# Fitting a minibinder to the strand and helices of an integron gene cassette protein

This site on a bacterial integron gene cassette protein poses a mixed chemical problem. It includes a strand whose backbone offers hydrogen bonds and whose side chains mix acidic glutamates with nonpolar groups. Beside it, helices present greasy surfaces interrupted by polar and positively charged residues. A binder has to cover the nonpolar parts while leaving the polar ones either partnered or in water.

Target sequence: MILITRSFSKELTSFDSNTRFELITLISKHDRWLSKNFILLKEDGSLLIYKGYLNGKRVRVVVAKTRKGTYVPLEIFKKESRGGYNIRDDYYSPWPIERMEREIAGDLYETWEVES

Starting design, a minibinder of 81 residues: MKETRIRVRFGNFGLPFPKPEVLEISTDNLEGAIAKLASLKSFLEKSKREGKEKTEEYLVYKFRYDLLESFLKYLIEKKNQ

Predicted structure:
Amino acid sequence: MILITRSFSKELTSFDSNTRFELITLISKHDRWLSKNFILLKEDGSLLIYKGYLNGKRVRVVVAKTRKGTYVPLEIFKKESRGGYNIRDDYYSPWPIERMEREIAGDLYETWEVES
Amino acid sequence: MKETRIRVRFGNFGLPFPKPEVLEISTDNLEGAIAKLASLKSFLEKSKREGKEKTEEYLVYKFRYDLLESFLKYLIEKKNQ
């Protein structure tokens, strides 16, 4: 299951349709897509935090995975919009996780499930 | 052939519109997804003619359209496997 929070959805609408399509389509294939294009950054409590790349590595995305296999995209941004910012192994920002938790508790999210 | 199903809860992100909606689509009933896409496209085109393409409501409906289009393409691929 994939959870798209209100904050993430708002950031996502500022990207072109190809970037949105790539994220949504590939995240629905989650385990195969994660192994191909994502790097595990850290474990934060019960969450696994990954970084990934879209649109020929011009776009960065951070995704949380729960123990039950729910995926929650946390951040999306263009590389150039952060001066070449590189998400390092020492990623310590708690703010996106705290915001995700508040928005989920407030029912400010969308869900989608793919079964086959 | 296995049925592939996608269940989507479309939220409204705290806006008064559009209303939250649950949609289920599958390889066994692509017609429902096609009809929903056509309805969304008609609404978006009308809204654009009315100059509403920068409103939050338009952006939510645009997001739903793009998402559903992506899922329809995915289901078509699965059906052809």

Every structure and binding change described here is computed, not measured. Each variant is built on the best design so far and compared with it, and all mutations are in the binder.

## The helical face and the paired strand

We begin with L to Y at position 67, in the binder's second helix, where the leucine rests against target I24. The binding outlook is likely neutral, so the starting design stays.

Y67 reaches target I4, L12 and W112 and forms a hydrogen bond with target S9. Elsewhere, binder F63 meets target K10 and binder Y74 meets target S28. The leucine's contact with target I24 is lost, however, so the variant may be trading one useful fit for another.

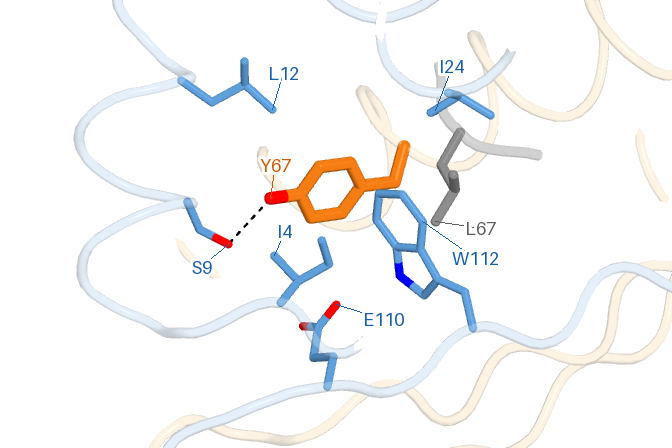
L to Y at position 67, with the old side chain in gray, the new one in orange and target I4, S9, L12, I24, E110 and W112 in blue. Here and below, any dashes link polar atoms that lie close in one sampled model; the discussion ignores those that don't recur across predictions.

The next mutation is R to N at position 5, in the binder's first strand, where the arginine's backbone hydrogen bonds to that of target E115. The predicted binding call is a loss, and the arginine stays.

The variant cannot be placed reliably on the target, so its contacts are unknown. Asparagine could in principle make the same backbone bond, but it is a poorer strand former and removes a positive charge beside a glutamate. Either effect might contribute.

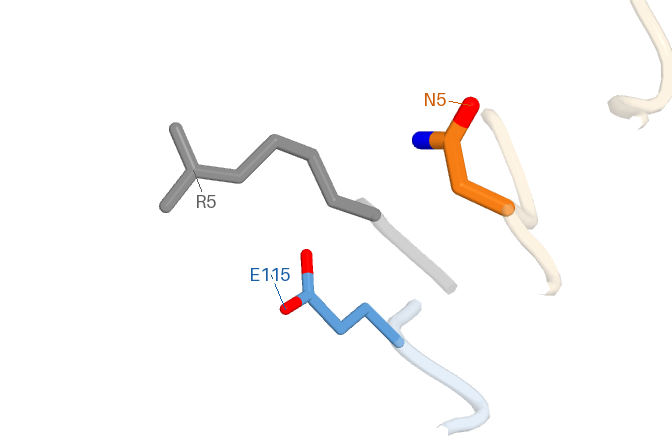
R to N at position 5, beside target E115.

Now consider F to D at position 13, in the loop after that strand. The phenylalanine lies against target R6, Y109 and E110, and its backbone hydrogen bonds to target R6. The model expects binding to fall, and the mutation is dropped.

No dependable arrangement of the complex emerges. Aspartate might seem a good partner for an arginine, but it gives up a broad ring and brings negative charge near target E110, which probably suits this patch less well.

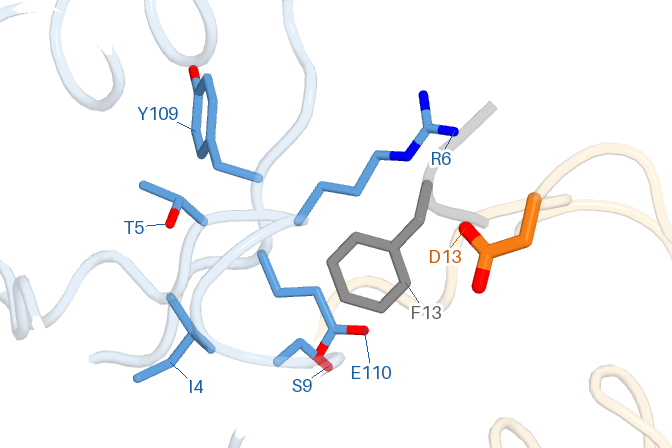
F to D at position 13, overlaid on the earlier design's pose near target R6, Y109 and E110.

Back in the strand, R to S at position 9 replaces a residue whose backbone pairs with that of target T111. Set against the best design so far, predicted affinity comes out even, and the serine is not adopted.

Binder S9 preserves the pairing. This suggests that the main chain does most of the work here and that the long, charged side chain is dispensable.

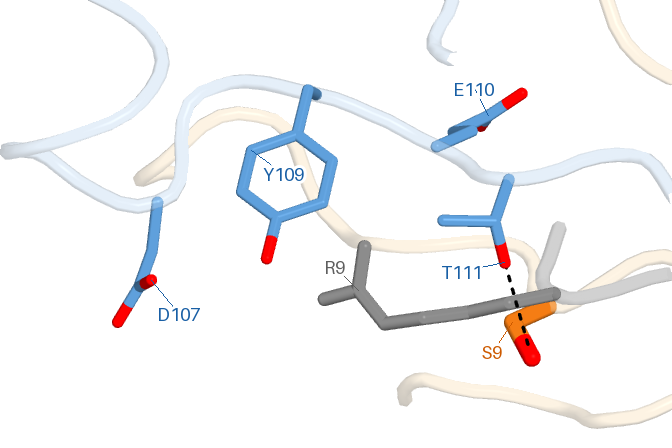
R to S at position 9, with target D107, Y109, E110 and T111.

One variant combines I to V at position 6, R to Y at position 9, D to E at position 66 and K to Y at position 78. Binder I6 touches target V114, binder R9 pairs with target T111, and binder D66 forms a salt bridge with target R20. Binder K78, in the second helix, has no lasting contact. With these mutations, the binder's modelled hold on the target loosens greatly, and none is kept.

The variant's position on the target is uncertain, so contacts cannot explain the drop. Valine and glutamate are conservative replacements, yet even these alter a side chain's reach, and no single mutation can be blamed.

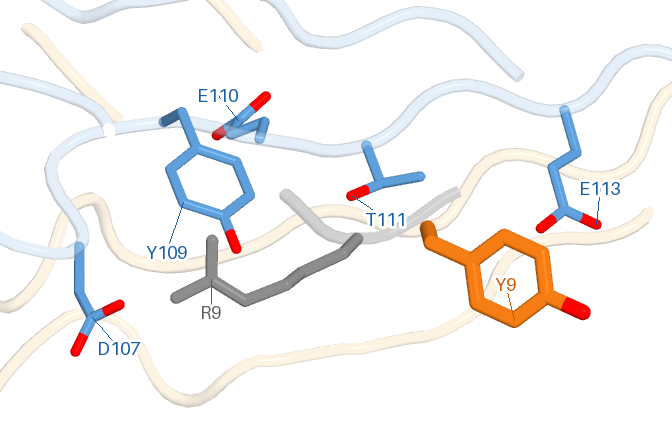
R to Y at position 9, with target D107, Y109, E110, T111 and E113.

## Around the target's charged side chains

D to Q at position 66 removes the charge that forms the salt bridge from the second helix to target R20. The outlook for binding is likely neutral, and the aspartate remains.

Q66 still lies against the arginine, without the ion pair. Salt bridges near a protein's surface compete with water and often contribute little, which may be why a neutral side chain serves about as well.

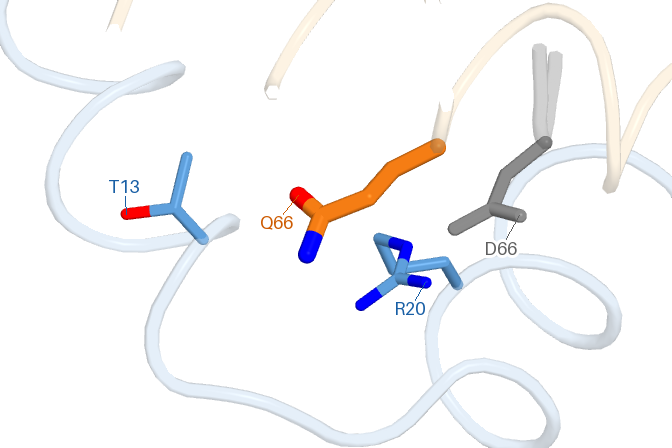
D to Q at position 66, with target T13 and R20.

Next come R to K at position 5, I to N at position 6, R to F at position 7 and E to Q at position 77, all together. Binder R5 and R7 pair through the backbone with target E115 and E113, and I6 between them touches target V114. Binder E77 has no consistent target partner. The computed call for binding is a loss, so the starting design stands.

The prediction settles on no clear binding geometry. Lysine preserves the charge at position 5, but position 6 turns polar beside a valine and position 7 loses its positive charge beside a glutamate. These are plausible costs that the variant cannot separate.

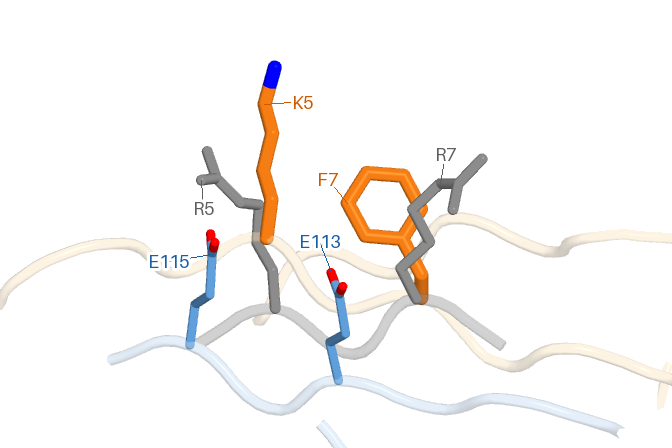
R to F at position 7 and R to K at position 5, overlaid on the earlier design's pose beside target E113 and E115.

## The rim of the interface and beyond

E to H at position 3 alters the binder's N-terminal loop, where the glutamate only grazes target E115 and S116. The model expects binding to hold steady, and the mutation is not carried forward.

H3 brushes the same residues just as lightly. Removing an acid near target E115 could relieve repulsion, but the contact is probably too slight for that to matter.

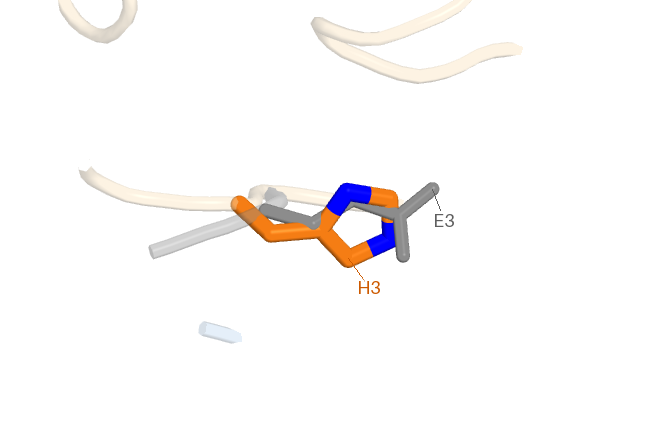
E to H at position 3, with the old binder overlaid on the new pose and no target residue near enough to draw.

K to T at position 78 changes a second-helix residue that makes no persistent contact with the target. The variant's predicted affinity comes out level with that of the best design so far, which is retained.

T78 also finds no regular partner, so the interface apparently has little stake in this exchange.

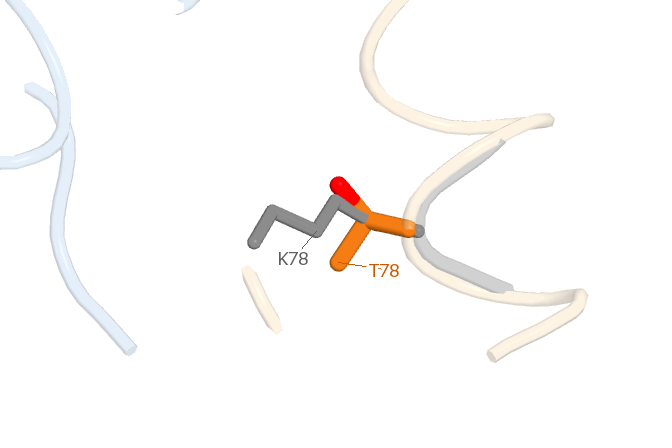
K to T at position 78, with the old binder overlaid on the new pose and no target residue within drawing range.

S to A at position 42 falls in the binder's first helix, where the serine does not steadily engage the target. The binder's predicted hold is essentially unchanged, and the serine stays.

A42 is no more engaged. Contacts do appear elsewhere, between binder R9 and target Y109, binder F13 and target T5, and binder F71 and target S28. They may reflect small shifts in the modelled complex, and they show that added contacts need not improve a prediction.

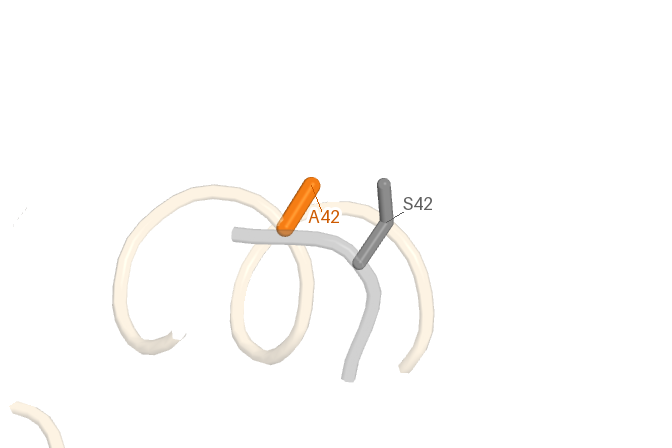
S to A at position 42, with no target residue close enough to show.

## The first strand and the loop that follows it

R to D at position 5 reverses the charge of the residue whose backbone pairs with target E115. The binding outlook is likely negative, and the variant is set aside.

Its placement is too uncertain to reveal contacts. Aspartate may repel target E115, but repulsion cannot explain the loss with neutral asparagine. What both replacements share is a missing positive charge and a weak preference for strands, making these the likelier common causes.

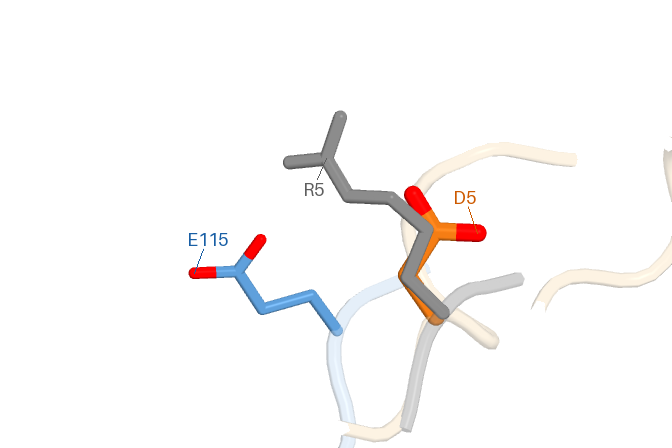
R to D at position 5, overlaid on the earlier design's pose beside target E115.

Another variant joins I to R at position 6, R to N at position 9, F to Y at position 10 and F to N at position 13. Beforehand, binder I6 touches target V114, binder R9 pairs with target T111, binder F10 skims target E110, and binder F13 covers target R6, Y109 and E110. The predicted call is a loss of binding, and all four mutations are discarded.

There is no trustworthy structure to inspect. Losing nonpolar side chains at positions 6 and 13 is a reasonable suspect, consistent with earlier variants, though neither mutation is isolated here.

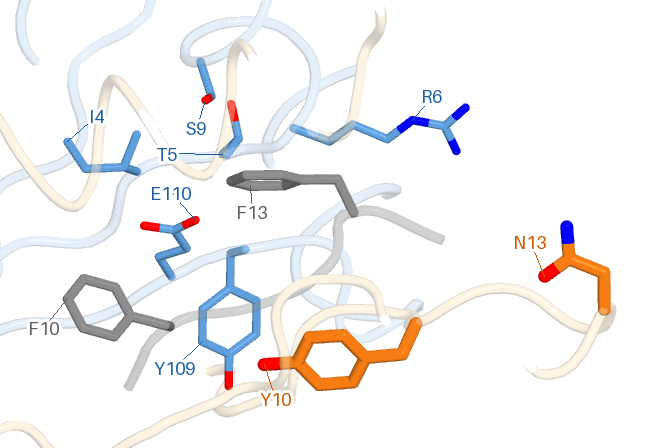
F to N at position 13 and F to Y at position 10, overlaid on the earlier design's pose near target R6, Y109 and E110.

F to Q at position 10 puts a polar amide in place of the loop phenylalanine that skims target E110. The model expects binding to rise sharply, and this variant becomes the best design so far.

Q10 makes the same glancing contact, so the contacts do not explain the gain. Glutamine may let the loop settle more favorably or tolerate water better than the ring does, but that is conjecture.

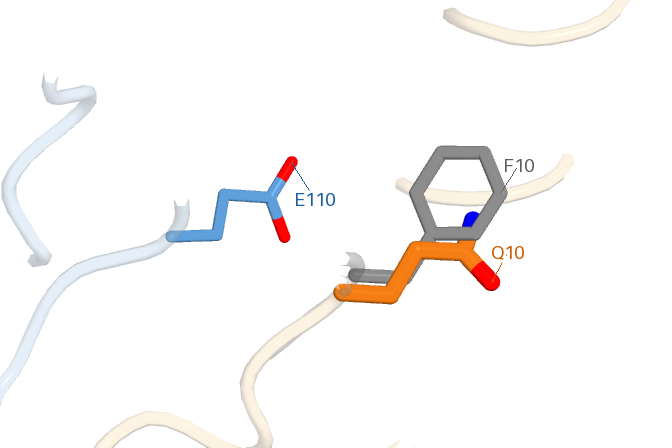
F to Q at position 10, beside target E110.

With binder Q10 in place, G to S at position 11 changes its neighbor, whose backbone hydrogen bonds to target E110. Predicted affinity comes out ahead, and the serine joins the glutamine in the best design so far.

S11 keeps the hydrogen bond and now also nestles against target E110. A small side chain probably adds useful surface, and replacing glycine may also limit the loop's flexibility.

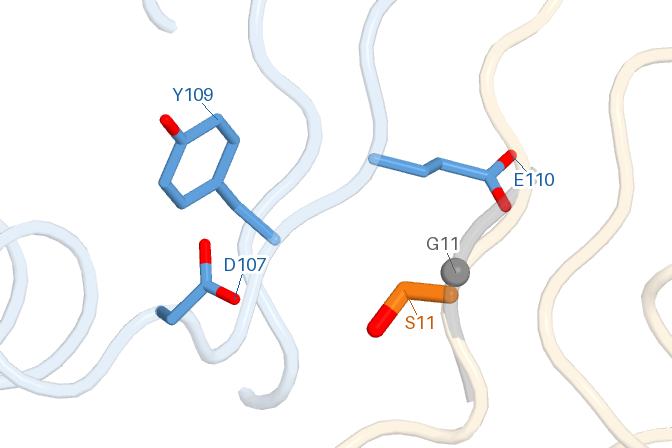
G to S at position 11, with target D107, Y109 and E110.

R to N at position 9 is now tried alone. In the current design, the arginine hydrogen bonds to target Y109 and T111 in addition to its backbone pairing with T111. The binder's computed hold is about the same, so the arginine stays.

N9 retains only the backbone pairing. Hydrogen bonds appear from binder S11 to the backbone of target Y109, from the backbone of binder F13 to target R6, and from binder Y74 to target S28. These may compensate, though the earlier serine result also suggests that this position works mainly through its backbone.

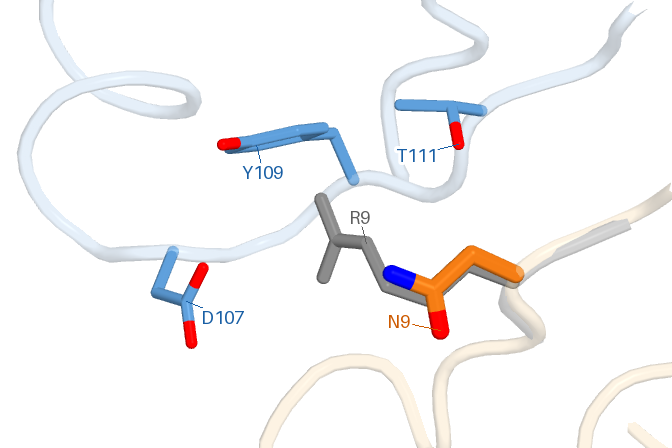
R to N at position 9, with target D107, Y109 and T111.

## The second helix and the N-terminal loop

This variant combines T to V at position 4, F to I at position 63, L to Y at position 67 and E to Y at position 77. In the best design so far, binder T4 grazes target E115 and S116, and binder F63 rests on target S9, L12 and T13. Binder L67 now touches target W112, and binder E77 touches target F21. The binding outlook is likely positive, and all four mutations are carried forward.

V4 settles against target S116, I63 keeps contact with target S9 and T13, and Y77 lies against target F21. Y67 spans target I4, S9, L12, E110 and W112, hydrogen bonding to that serine. Binder E56 and D66 gain salt bridges with target K10 and R20, respectively, and binder L59 meets target K10.

Y67 alone made little predicted difference in the starting design. The smaller residue at position 63 might give it room, or the benefit might come from the other mutations, so the credit belongs to the group.

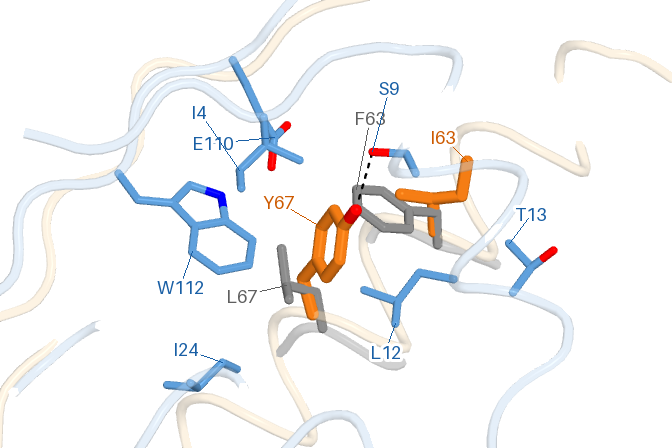
L to Y at position 67 and F to I at position 63, with target I4, S9, L12, T13, I24, E110 and W112.

## What this target wants from a binder

That variant is the best overall, with a confidently modelled interface and far better predicted binding than the start. Its new residues are V4, Q10, S11, I63, Y67 and Y77.

Final sequence: MKEVRIRVRQSNFGLPFPKPEVLEISTDNLEGAIAKLASLKSFLEKSKREGKEKTEEYLVYKIRYDYLESFLKYLIYKKNQ

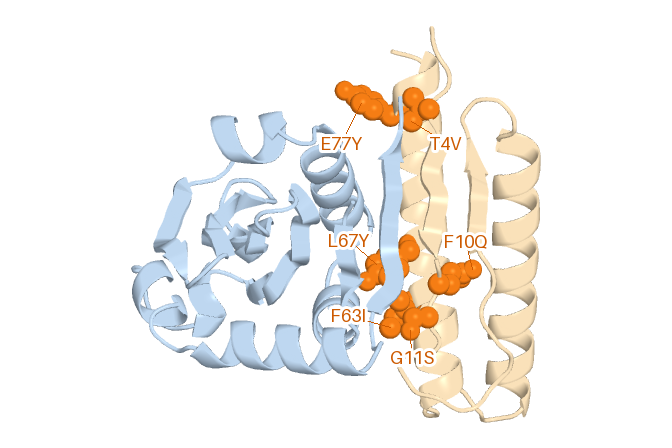
The whole final complex, with the target in pale blue, the binder in pale orange and the side chains that differ from the start as orange spheres.

The predictions favor a binder strand whose positions 5, 7 and 9 pair with the backbone of target E115, E113 and T111. Position 5 prefers arginine, which also forms a salt bridge with target E115 in the final model, while position 9 tolerates serine or asparagine. Nonpolar binder I6 and V8 cover target V114 and W112. In the following loop, the predictions favor glutamine over phenylalanine at position 10, serine over glycine at position 11, and keeping the aromatic ring at position 13.

On the second helix, the favored design sets I63 against target S9 and T13, and aromatic residues at positions 67, 71, 74 and 77 over the surface that includes target L12, F21, I24 and W112. Acidic residues at binder positions 56, 66 and 69 meet target K10 and R20, although glutamine does about as well at position 66 in the starting design. Most of these helix residues are not tested individually, so the support is for the arrangement as a whole.

The predictions argue against asparagine or aspartate at position 5 and aspartate at position 13. They also caution against polar or charged residues at position 6, though that evidence comes only from combined mutations.